How does a small protein take hold of a tyrosine that lies in a helix with a glycine and two prolines for neighbours? That tyrosine belongs to a PadR family transcriptional regulator from Hyphomicrobiales, one of a family of DNA-binding proteins that control genes. The binder is a minibinder of 89 residues, and two of its helices face the target. The structures and binding changes described here are what a computational model predicts; nobody has observed them in an experiment.

Target sequence: MFGHFGKRRGSRMFDSGDLRLIVLGLIAEQSRHGYDIIRALKHRFRGAYSPSPGSIYPMMQMLEEQGLIAPRDIDGRRVFDITEAGLNHLSERAAELARIQEQVDRSAGPRDDSDLGREMSAFRHTLFHRMREGGMTEEQSRKLGAILKTAREAIEKL

Starting binder sequence: SDDEDEELVEDAQELLKDLKKLLRKLRREKRSGKPNKKAIRKLRRQVADIIGFILDALLMAEDDDAREKVYAAYVKAAKKFEKVKKDDE

Backbone model:
Amino acid sequence: MFGHFGKRRGSRMFDSGDLRLIVLGLIAEQSRHGYDIIRALKHRFRGAYSPSPGSIYPMMQMLEEQGLIAPRDIDGRRVFDITEAGLNHLSERAAELARIQEQVDRSAGPRDDSDLGREMSAFRHTLFHRMREGGMTEEQSRKLGAILKTAREAIEKL
Amino acid sequence: SDDEDEELVEDAQELLKDLKKLLRKLRREKRSGKPNKKAIRKLRRQVADIIGFILDALLMAEDDDAREKVYAAYVKAAKKFEKVKKDDE
């Protein structure tokens, strides 16, 4: 039943090996409780892909058996730490993880059903069309820069 | 948030269903004519992990209604596991 998680929805987008690398990376960022990993994955994919909880606990067991993560008991709960072998594994596959992360970022953007998500999509579309369609004059480029600067400053005041 | 708590409850309920399947497998392996000790240890580890995941979800729930529902799943998981432990004698 391996690969079950990928066969339900979008199996060709991310295979079980891709997901294992993402999970290992999440634990390398910080030690995490078991369900915390499930939550972190859902946030990383921003709803574009929702891994089954049932696929995560066997994966955690496999990563532990491979020595890539190690459990620690804190207050009756199990926390998973990255090991030196886990860090080495990530280092050896750094290019692969980077490609997977870019694929995730392209497919997951801001939540599509939110006002912000819709506006961000429209903005990216407009910007790409403007920049690809014959380029921009120096005056147009200067004006766009000023618009972006104003937006950045407004965002910082939030 | 309300959406995150709803997903948390759904996940806990799905994990409970997986636990039931694993406990059936564990019982079958323990009662077979040639029980595989390595398989039993692996299944016990997976059962423990699932129960731990449900407990983690319980502790992460922010809303009382969500906590109550996840707690109900946790109690059911614990009861089913106790039945299997009694078979261990």

The tyrosine is the target's Tyr57, beside Gly54 and Pro58, with Pro53 close by. In the starting design, Leu15, Asp18 and Leu22 of the binder's first helix and Gln46, Ile50 and Phe53 of its second all lie against it. A second target tyrosine, Tyr35, meets the binder's Leu8, Asp11, Asp56, Ala57 and Met60. Around these two sit positive target residues: Arg39, Lys42, Arg77 and Arg78. Each variant below carries two replacements and is compared with the baseline, the best design so far.

What happens when two acids of the first helix give way to other side chains, p.Glu7Met near the target's Tyr35 and Lys42, and p.Asp18His against Tyr57?

Result: the variant is predicted to bind more weakly, and the baseline stays. Glu7 makes only marginal contact, while Met7 settles against Lys42; His18 keeps Tyr57 and adds Gly54. Elsewhere, the binder's Leu15 loses Tyr57 and its Lys42 loses a backbone hydrogen bond to the target's Gln61. The edited positions gain contact, so they do not explain the drop; the losses around them may.

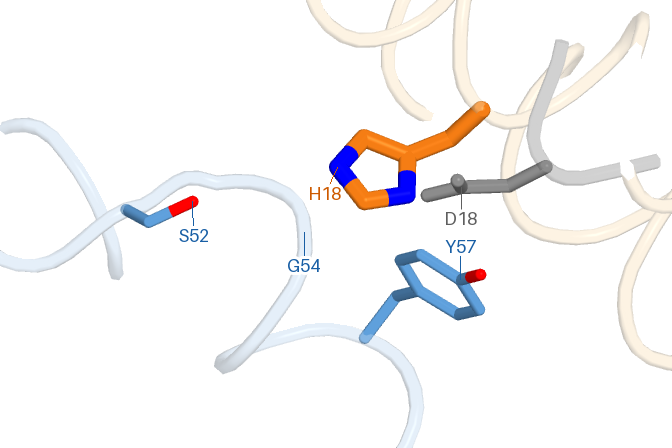
Close-up of p.Asp18His, with the old side chain in gray, the new one in orange and the target's Ser52, Gly54 and Tyr57 in blue. The close-ups each come from a single predicted structure, whose polar contacts are dashed; the discussion ignores those that don't recur across predictions.

How much does the exact form of an acid matter? Take p.Glu4Gln, at the start of the first helix beside the target's Arg39, together with p.Asp56Glu, in the second helix near Tyr35 and Arg77.

Result: the variant is inferior by the score, by a wide margin, and is set aside. In the baseline, Glu4 lies along Arg39 and holds it with a backbone hydrogen bond. Asp56 touches His33 and Tyr35, hydrogen-bonds to the backbone of Gly34 and Tyr35, and forms a salt bridge with Arg77. The model finds no trustworthy placement for the variant, so its new contacts cannot be read. Gln4 lacks the charge and Glu56 is longer; either might contribute.

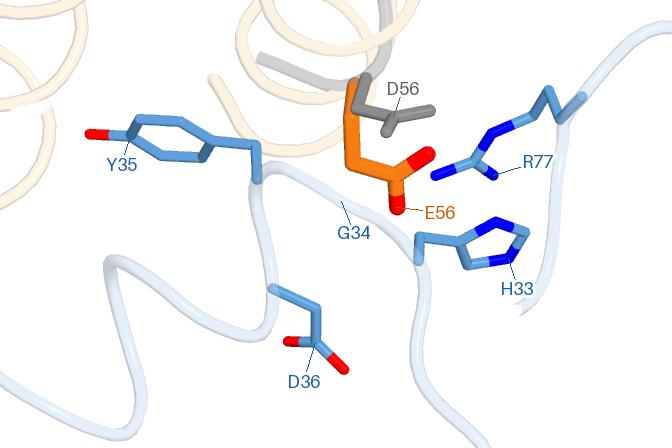
Close-up of p.Asp56Glu laid onto the earlier pose, with the target's His33, Gly34, Tyr35, Asp36 and Arg77.

Suppose the shape at position 56 is kept and the charge removed, with p.Asp56Asn, while p.Met60Leu swaps one hydrophobic side chain for another a turn further along. What then?

Result: this replacement pair is predicted to weaken binding, so the baseline stands. Asn56 still touches the target's His33 and Tyr35 and still bonds to the backbone of Tyr35, but the bond to Gly34 and the salt bridge with Arg77 are gone. Leu60 keeps Met60's contacts with Tyr35 and Arg39. The lost charge beside an arginine is the likelier cause, though the pair does not prove it.

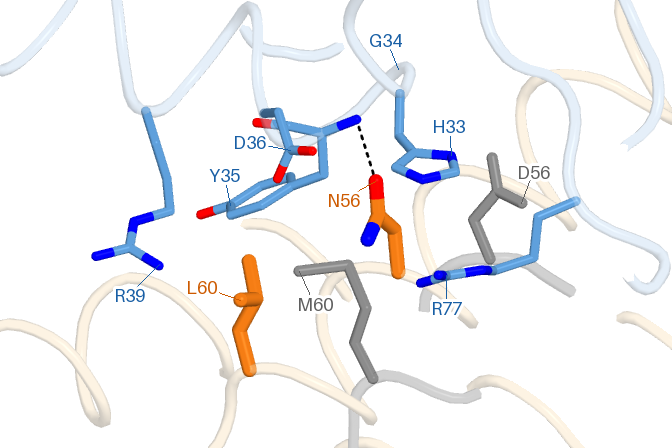
Close-up of p.Asp56Asn and p.Met60Leu, with the target's His33, Gly34, Tyr35, Asp36, Arg39 and Arg77.

Can the middle of the first helix take a longer acid? The test is p.Asp11Glu, facing the target's Tyr35, Pro53 and Lys42, with p.Leu55Gln in the second helix near Gly76.

Result: the variant is predicted to bind far more weakly, and nothing is carried forward. Asp11 hydrogen-bonds to Tyr35, rests against Tyr35 and Pro53, and pairs its charge with the target's Lys42; Leu55 only grazes Gly76. No reliable pose emerges for the variant. Glutamate keeps the charge but adds length, which may not suit this spot, and the part played by Gln55 is unknown.

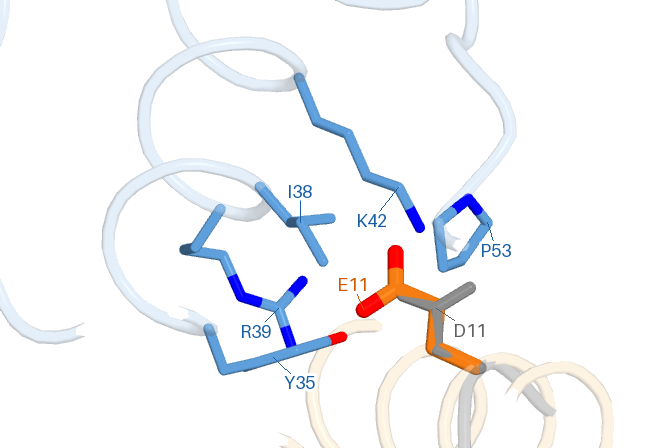
Close-up of p.Asp11Glu laid onto the earlier pose, with the target's Tyr35, Ile38, Arg39, Lys42 and Pro53.

What if a charge is reversed at the start of the second helix, p.Lys42Glu, near the target's Gln61 and Glu65, while p.Ala57Val adds a little bulk against Tyr35?

Result: the variant is inferior by the score, and the baseline is unchanged. The binder's Lys42 covers Gln61 and gives it a backbone hydrogen bond. Glu42 has neither contact and sits close to the target's Glu65, where like charges should repel. Val57 still meets Tyr35, and the binder's Met60 gains Asp36, so the charge reversal is the more probable culprit.

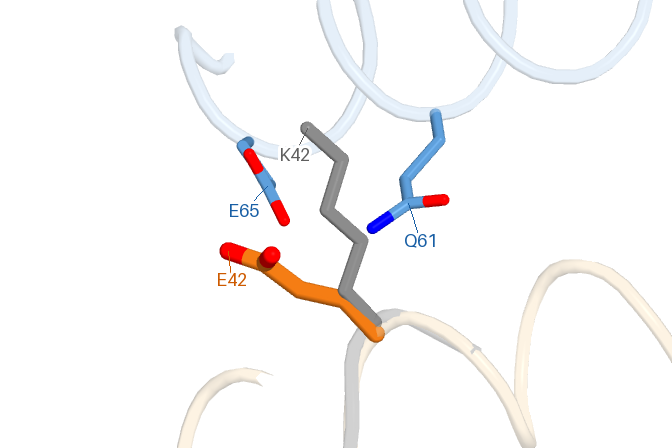
Close-up of p.Lys42Glu, the old binder laid onto the new pose, with the target's Gln61 and Glu65.

Could aromatic rings serve at both of these positions? Consider p.Asp11Phe in the first helix and p.Lys42Tyr in the second.

Result: binding is predicted to be greatly impaired, and the baseline remains. Asp11 loses its negative charge, and with it any salt bridge to the target's Lys42; the binder's Lys42 loses its positive one. The model offers no dependable pose, so the two effects cannot be separated. A large nonpolar ring where an acid had met a lysine is a plausible problem.

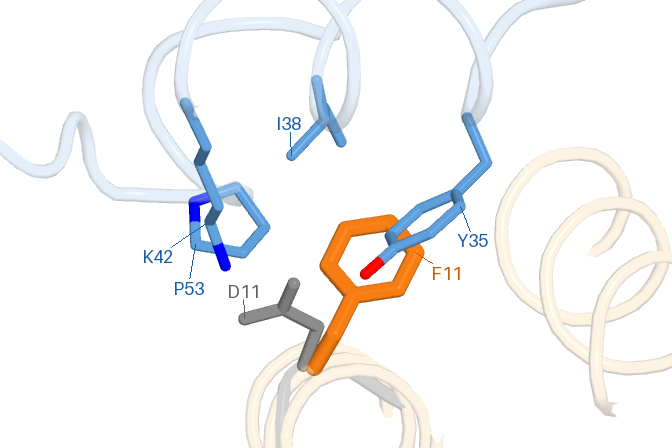
Close-up of p.Asp11Phe laid onto the earlier pose, with the target's Tyr35, Ile38, Lys42 and Pro53.

And a ring beside Tyr57 itself? Here p.Asp18Tyr comes with p.Glu14Met, one turn earlier in the first helix, near the target's Ser52 and Pro53.

Result: the variant is predicted to bind more tightly and becomes the new baseline. Asp18 touches only Tyr57; Tyr18 covers Gly54, Tyr57 and Pro58. Met14 rests on Ser52 and Pro53, giving up Glu14's hydrogen bond to Ser52. The binder's Asp49 gains a hydrogen bond to Tyr57, while Leu15 and Leu22 let go of it. An aromatic side chain suits this tyrosine and proline surface, which may explain the gain, but the pair shares the credit.

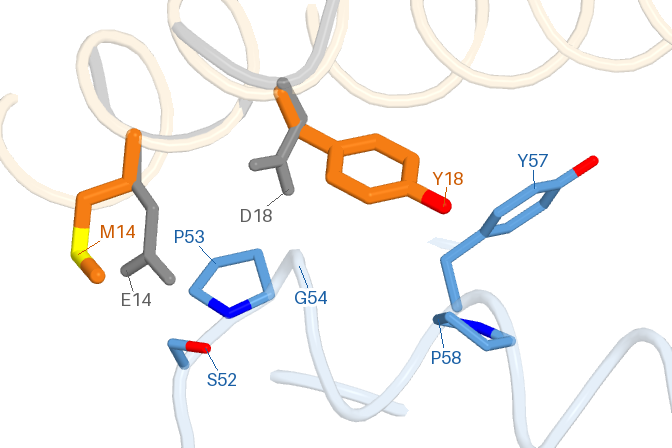
Close-up of p.Asp18Tyr and p.Glu14Met, the old binder laid onto the new pose, with the target's Ser52, Pro53, Gly54, Tyr57 and Pro58.

Does position 18 need that ring? Replace it by p.Tyr18Asn, and add p.Leu59Lys in the second helix, next to the target's Arg77.

Result: the variant is predicted to weaken binding, and the baseline keeps Tyr18 and Leu59. Asn18 merely grazes Gly54 and Tyr57 and no longer reaches Pro58. Lys59 still lies along Arg77, but now brings a like charge to it. The binder's Leu22 regains Tyr57, which is evidently not enough. Lost aromatic surface and added repulsion both fit the result, and neither is isolated.

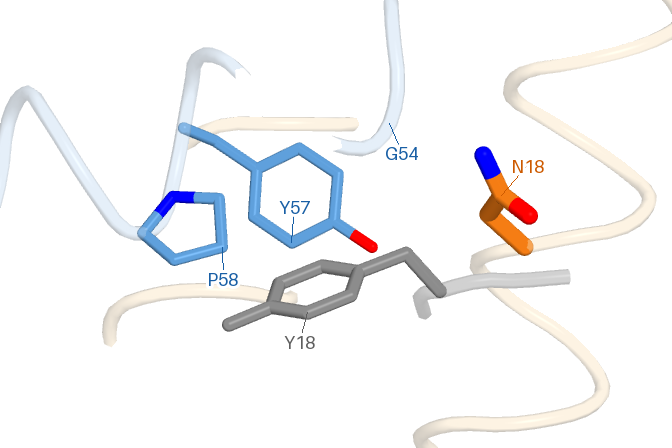
Close-up of p.Tyr18Asn, with the target's Gly54, Tyr57 and Pro58.

Would an aromatic ring also work at position 56? The variant joins p.Asp56Tyr to p.Asp2Glu, at the very start of the binder, where Asp2 has no steady contact with the target.

Result: it is inferior by the score, and heavily so; the baseline holds. Asp56 has its backbone hydrogen bonds to Gly34 and Tyr35 and its salt bridge with Arg77 to lose. No credible pose is predicted for the variant. Tyrosine is bulkier and cannot supply the negative charge facing Arg77, a likely reason for the fall.

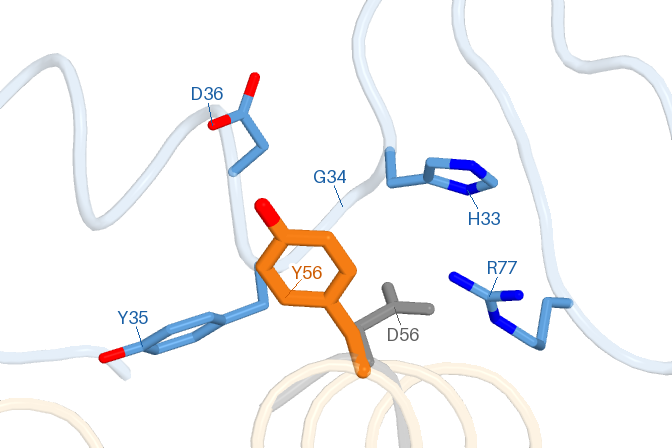
Close-up of p.Asp56Tyr laid onto the earlier pose, with the target's His33, Gly34, Tyr35, Asp36 and Arg77.

Between the target's two tyrosines sits the binder's Phe53. What does p.Phe53Asn do there, alongside p.Glu6Thr, at a first-helix position with no steady contact?

Result: the variant is predicted to bind far more weakly, so Phe53 and Glu6 stay. Phe53 fills a space among Gly34, Tyr35, Ile38, Tyr57, Met60 and Phe80 of the target. Asn53 keeps Gly34, Tyr35 and Tyr57, with a hydrogen bond to Tyr57, but loses the other three. Thr6 touches nothing steadily either, so a small polar group in a greasy pocket is the likelier cause.

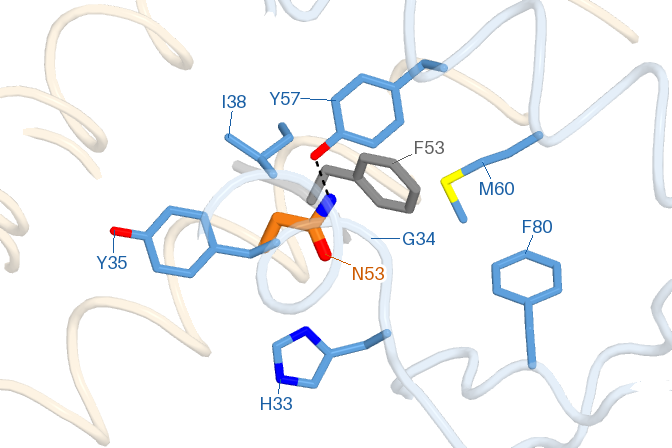
Close-up of p.Phe53Asn, with the target's His33, Gly34, Tyr35, Ile38, Tyr57, Met60 and Phe80.

How fussy are the smaller hydrophobic positions? Try p.Leu8Ile, against the target's Tyr35 and Arg39, with p.Ile50Thr, against Tyr57.

Result: binding is predicted to be strongly impaired, and the baseline is kept. Leu8 and Ile50 each cover part of a target tyrosine. The model is not confident of any pose for the variant, so no new contacts can be described. Thr50 is smaller and more polar, which could cost contact with Tyr57; Ile8 is nearly the same size as leucine, and its share is unclear.

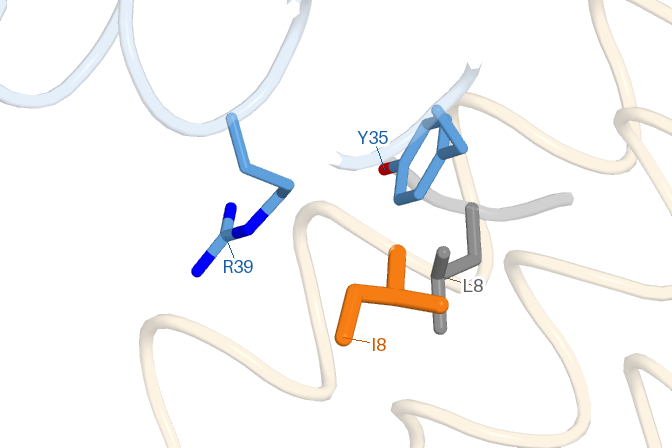
Close-up of p.Leu8Ile, with the target's Tyr35 and Arg39.

What comes of p.Glu7Met when its partner is p.Asp3Ala, near the target's His125?

Result: the variant is superior by the score and becomes the baseline. Asp3 only brushes His125, and Ala3 has no steady contact. Met7 now lies against both Arg39 and Lys42 of the target, where Glu7 had a marginal touch on Tyr35 and Lys42. Glu4 gains a hydrogen bond to His43, and the binder's Met60 gains Asp36. Met7's wider contact may help, but Ala3 cannot be ruled out as a contributor.

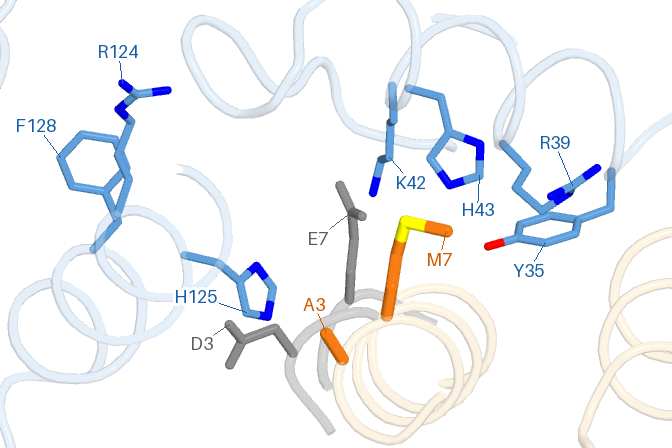
Close-up of p.Glu7Met and p.Asp3Ala, with the target's Tyr35, Arg39, Lys42, His43, Arg124, His125 and Phe128.

Two acids of the second helix face target arginines. What if both go, by p.Asp49Trp near Tyr57 and Arg78 and p.Asp56Ile near Tyr35 and Arg77?

Result: the variant is predicted to bind much more weakly and is dropped. Asp49 hydrogen-bonds to Tyr57 and forms a salt bridge with Arg78; Asp56 does similar work at Tyr35 and Arg77. The model cannot place the variant with confidence. Removing two negative charges from beside two arginines is a reasonable explanation, without saying which matters more.

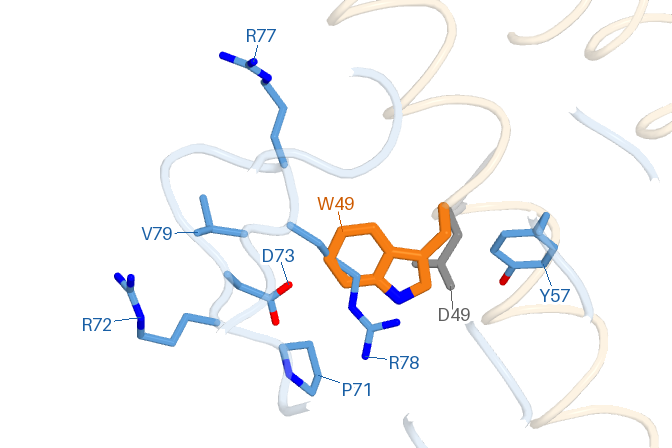
Close-up of p.Asp49Trp laid onto the earlier pose, with the target's Tyr57, Pro71, Arg72, Asp73, Arg77, Arg78 and Val79.

Then is it enough to keep the charge at position 49? Here p.Asp49Glu is joined by p.Leu15Ile, in the first helix against the target's Pro53.

Result: it is inferior by a large margin, and the baseline stays. Yet Glu49 retains the hydrogen bond to Tyr57 and the salt bridge with Arg78, and Ile15 even adds Tyr35 to Pro53. On the debit side, Glu49 comes near the target's Glu64, a like charge, and the binder's Asp11 loses Pro53. These changes look too small to account for so large a fall.

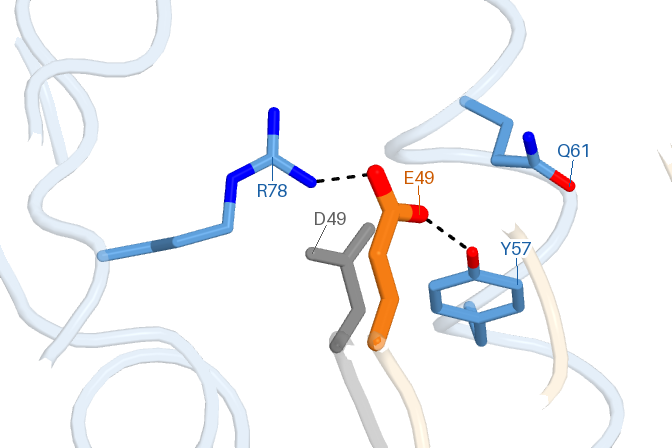
Close-up of p.Asp49Glu, with the target's Tyr57, Gln61 and Arg78.

What if the acid at position 4 is shortened, p.Glu4Asp, and an arginine close to the target's Arg78 is removed, p.Arg45Gly?

Result: the variant is predicted to impair binding, and both original residues remain. Asp4 preserves the salt bridge with Arg39 and the hydrogen bond to His43. Gly45 has only a faint touch on Tyr57, and the like charge beside Arg78 is gone, which should have helped. The contacts do not explain this result.

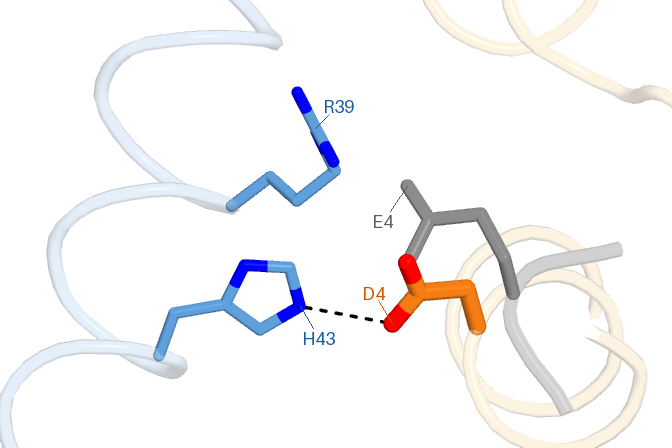
Close-up of p.Glu4Asp, with the target's Arg39 and His43.

Now p.Met14Glu returns an acid to the first helix near Pro53, and p.Leu59Asp places a new one beside the target's Arg77. Does the site accept them?

Result: the variant is predicted to strengthen binding and is the new baseline. Glu14 keeps Pro53 but not Ser52. Asp59 forms a salt bridge with Arg77, where Leu59 had only lain against it. Asp56 gives up its hydrogen bond to the backbone of Gly34. Opposite charges at position 59 are the most visible gain, though the contribution of Glu14 is not separated.

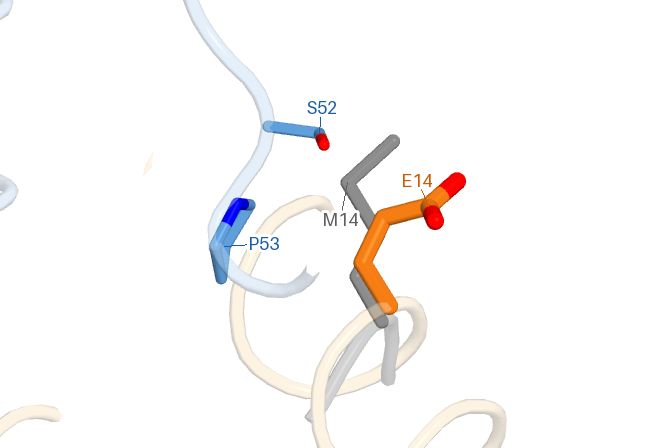
Close-up of p.Met14Glu, with the target's Ser52 and Pro53.

Must position 53 be aromatic, or merely hydrophobic? Consider p.Phe53Met with p.Ala48Asn, the latter at a position with no steady contact.

Result: the score is essentially level, and the baseline is retained. Met53 still meets the target's Gly34, Tyr35 and Tyr57 but lets go of Ile38 and Met60, and Asp56 loses its hydrogen bond to the backbone of Tyr35. Asn48 remains without steady contact. A flexible hydrophobic chain seems able to stand in for most of what the ring does.

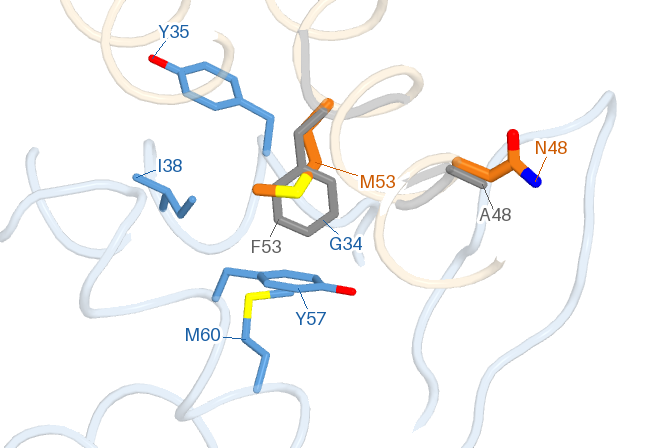
Close-up of p.Phe53Met and p.Ala48Asn, with the target's Gly34, Tyr35, Ile38, Tyr57 and Met60.

Can histidine take over at two contact points, p.Tyr18His beside Tyr57 and p.Lys42His beside the target's Glu65?

Result: the variant is predicted to bind far more weakly, and the baseline is unchanged. His18 keeps Gly54 and Tyr57 but loses Pro58. His42 hydrogen-bonds to Glu65 and touches Gln61, in place of the binder lysine's salt bridge with Glu65. The salt bridge between the binder's Glu10 and the target's Arg132 also disappears. A smaller ring and a weaker positive charge may both count.

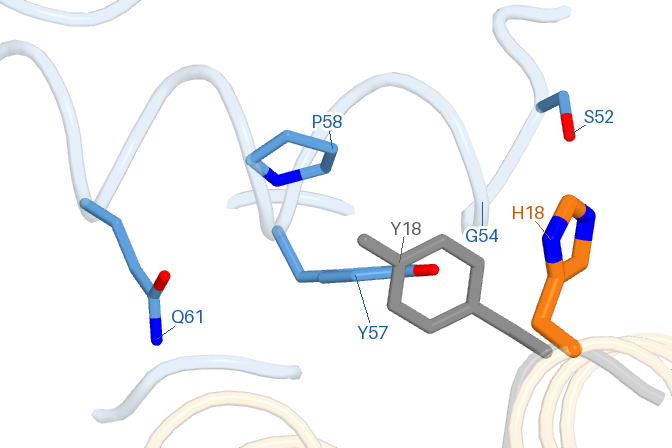
Close-up of p.Tyr18His, with the target's Ser52, Gly54, Tyr57, Pro58 and Gln61.

The best design overall is therefore the baseline that carries p.Asp3Ala, p.Glu7Met, p.Asp18Tyr and p.Leu59Asp relative to the start, with glutamate back at position 14. It is predicted to bind far more tightly than the starting design, and the model is confident of its interface.

Final binder sequence: SDAEDEMLVEDAQELLKYLKKLLRKLRREKRSGKPNKKAIRKLRRQVADIIGFILDALDMAEDDDAREKVYAAYVKAAKKFEKVKKDDE

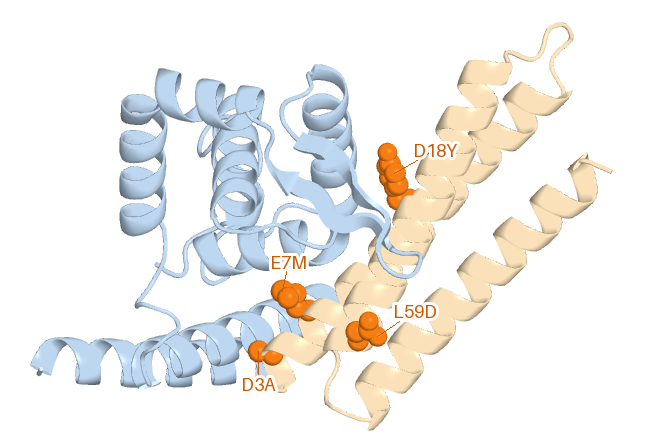
The whole final complex, target in pale blue and binder in pale orange, with the side chains that differ from the start as orange spheres.

So what does this target want from a binder? Around its Tyr57, Gly54 and Pro58, the predictions favor tyrosine at binder position 18; the variants with asparagine or histidine there all fare worse. Between Tyr35 and Tyr57 they favor a hydrophobic side chain at position 53, where phenylalanine and methionine come out level and asparagine is best avoided. Leu8 and Ile50 are also best left alone, though they were only changed together.

Beside the arginines, the predictions favor acids: Asp56 and Asp59 for Arg77, Asp49 for Arg78, and Glu4 for Arg39. Charge alone does not suffice, since variants with glutamate at 49 or 56 fall far behind. Asp11, which meets Tyr35 and Lys42, tolerates neither glutamate nor phenylalanine in the pairs tried. At position 42 a lysine facing Glu65 is favored over glutamate, tyrosine or histidine.

Some questions stay open. Methionine at position 7 appears in one weaker variant and one stronger, so its value may depend on its partner. Position 14 appears in improved variants both as methionine and as glutamate. Above all, the predictions advise against putting a positive charge next to Arg77, a negative one next to Glu65, or a small polar group where the two tyrosines need greasy cover.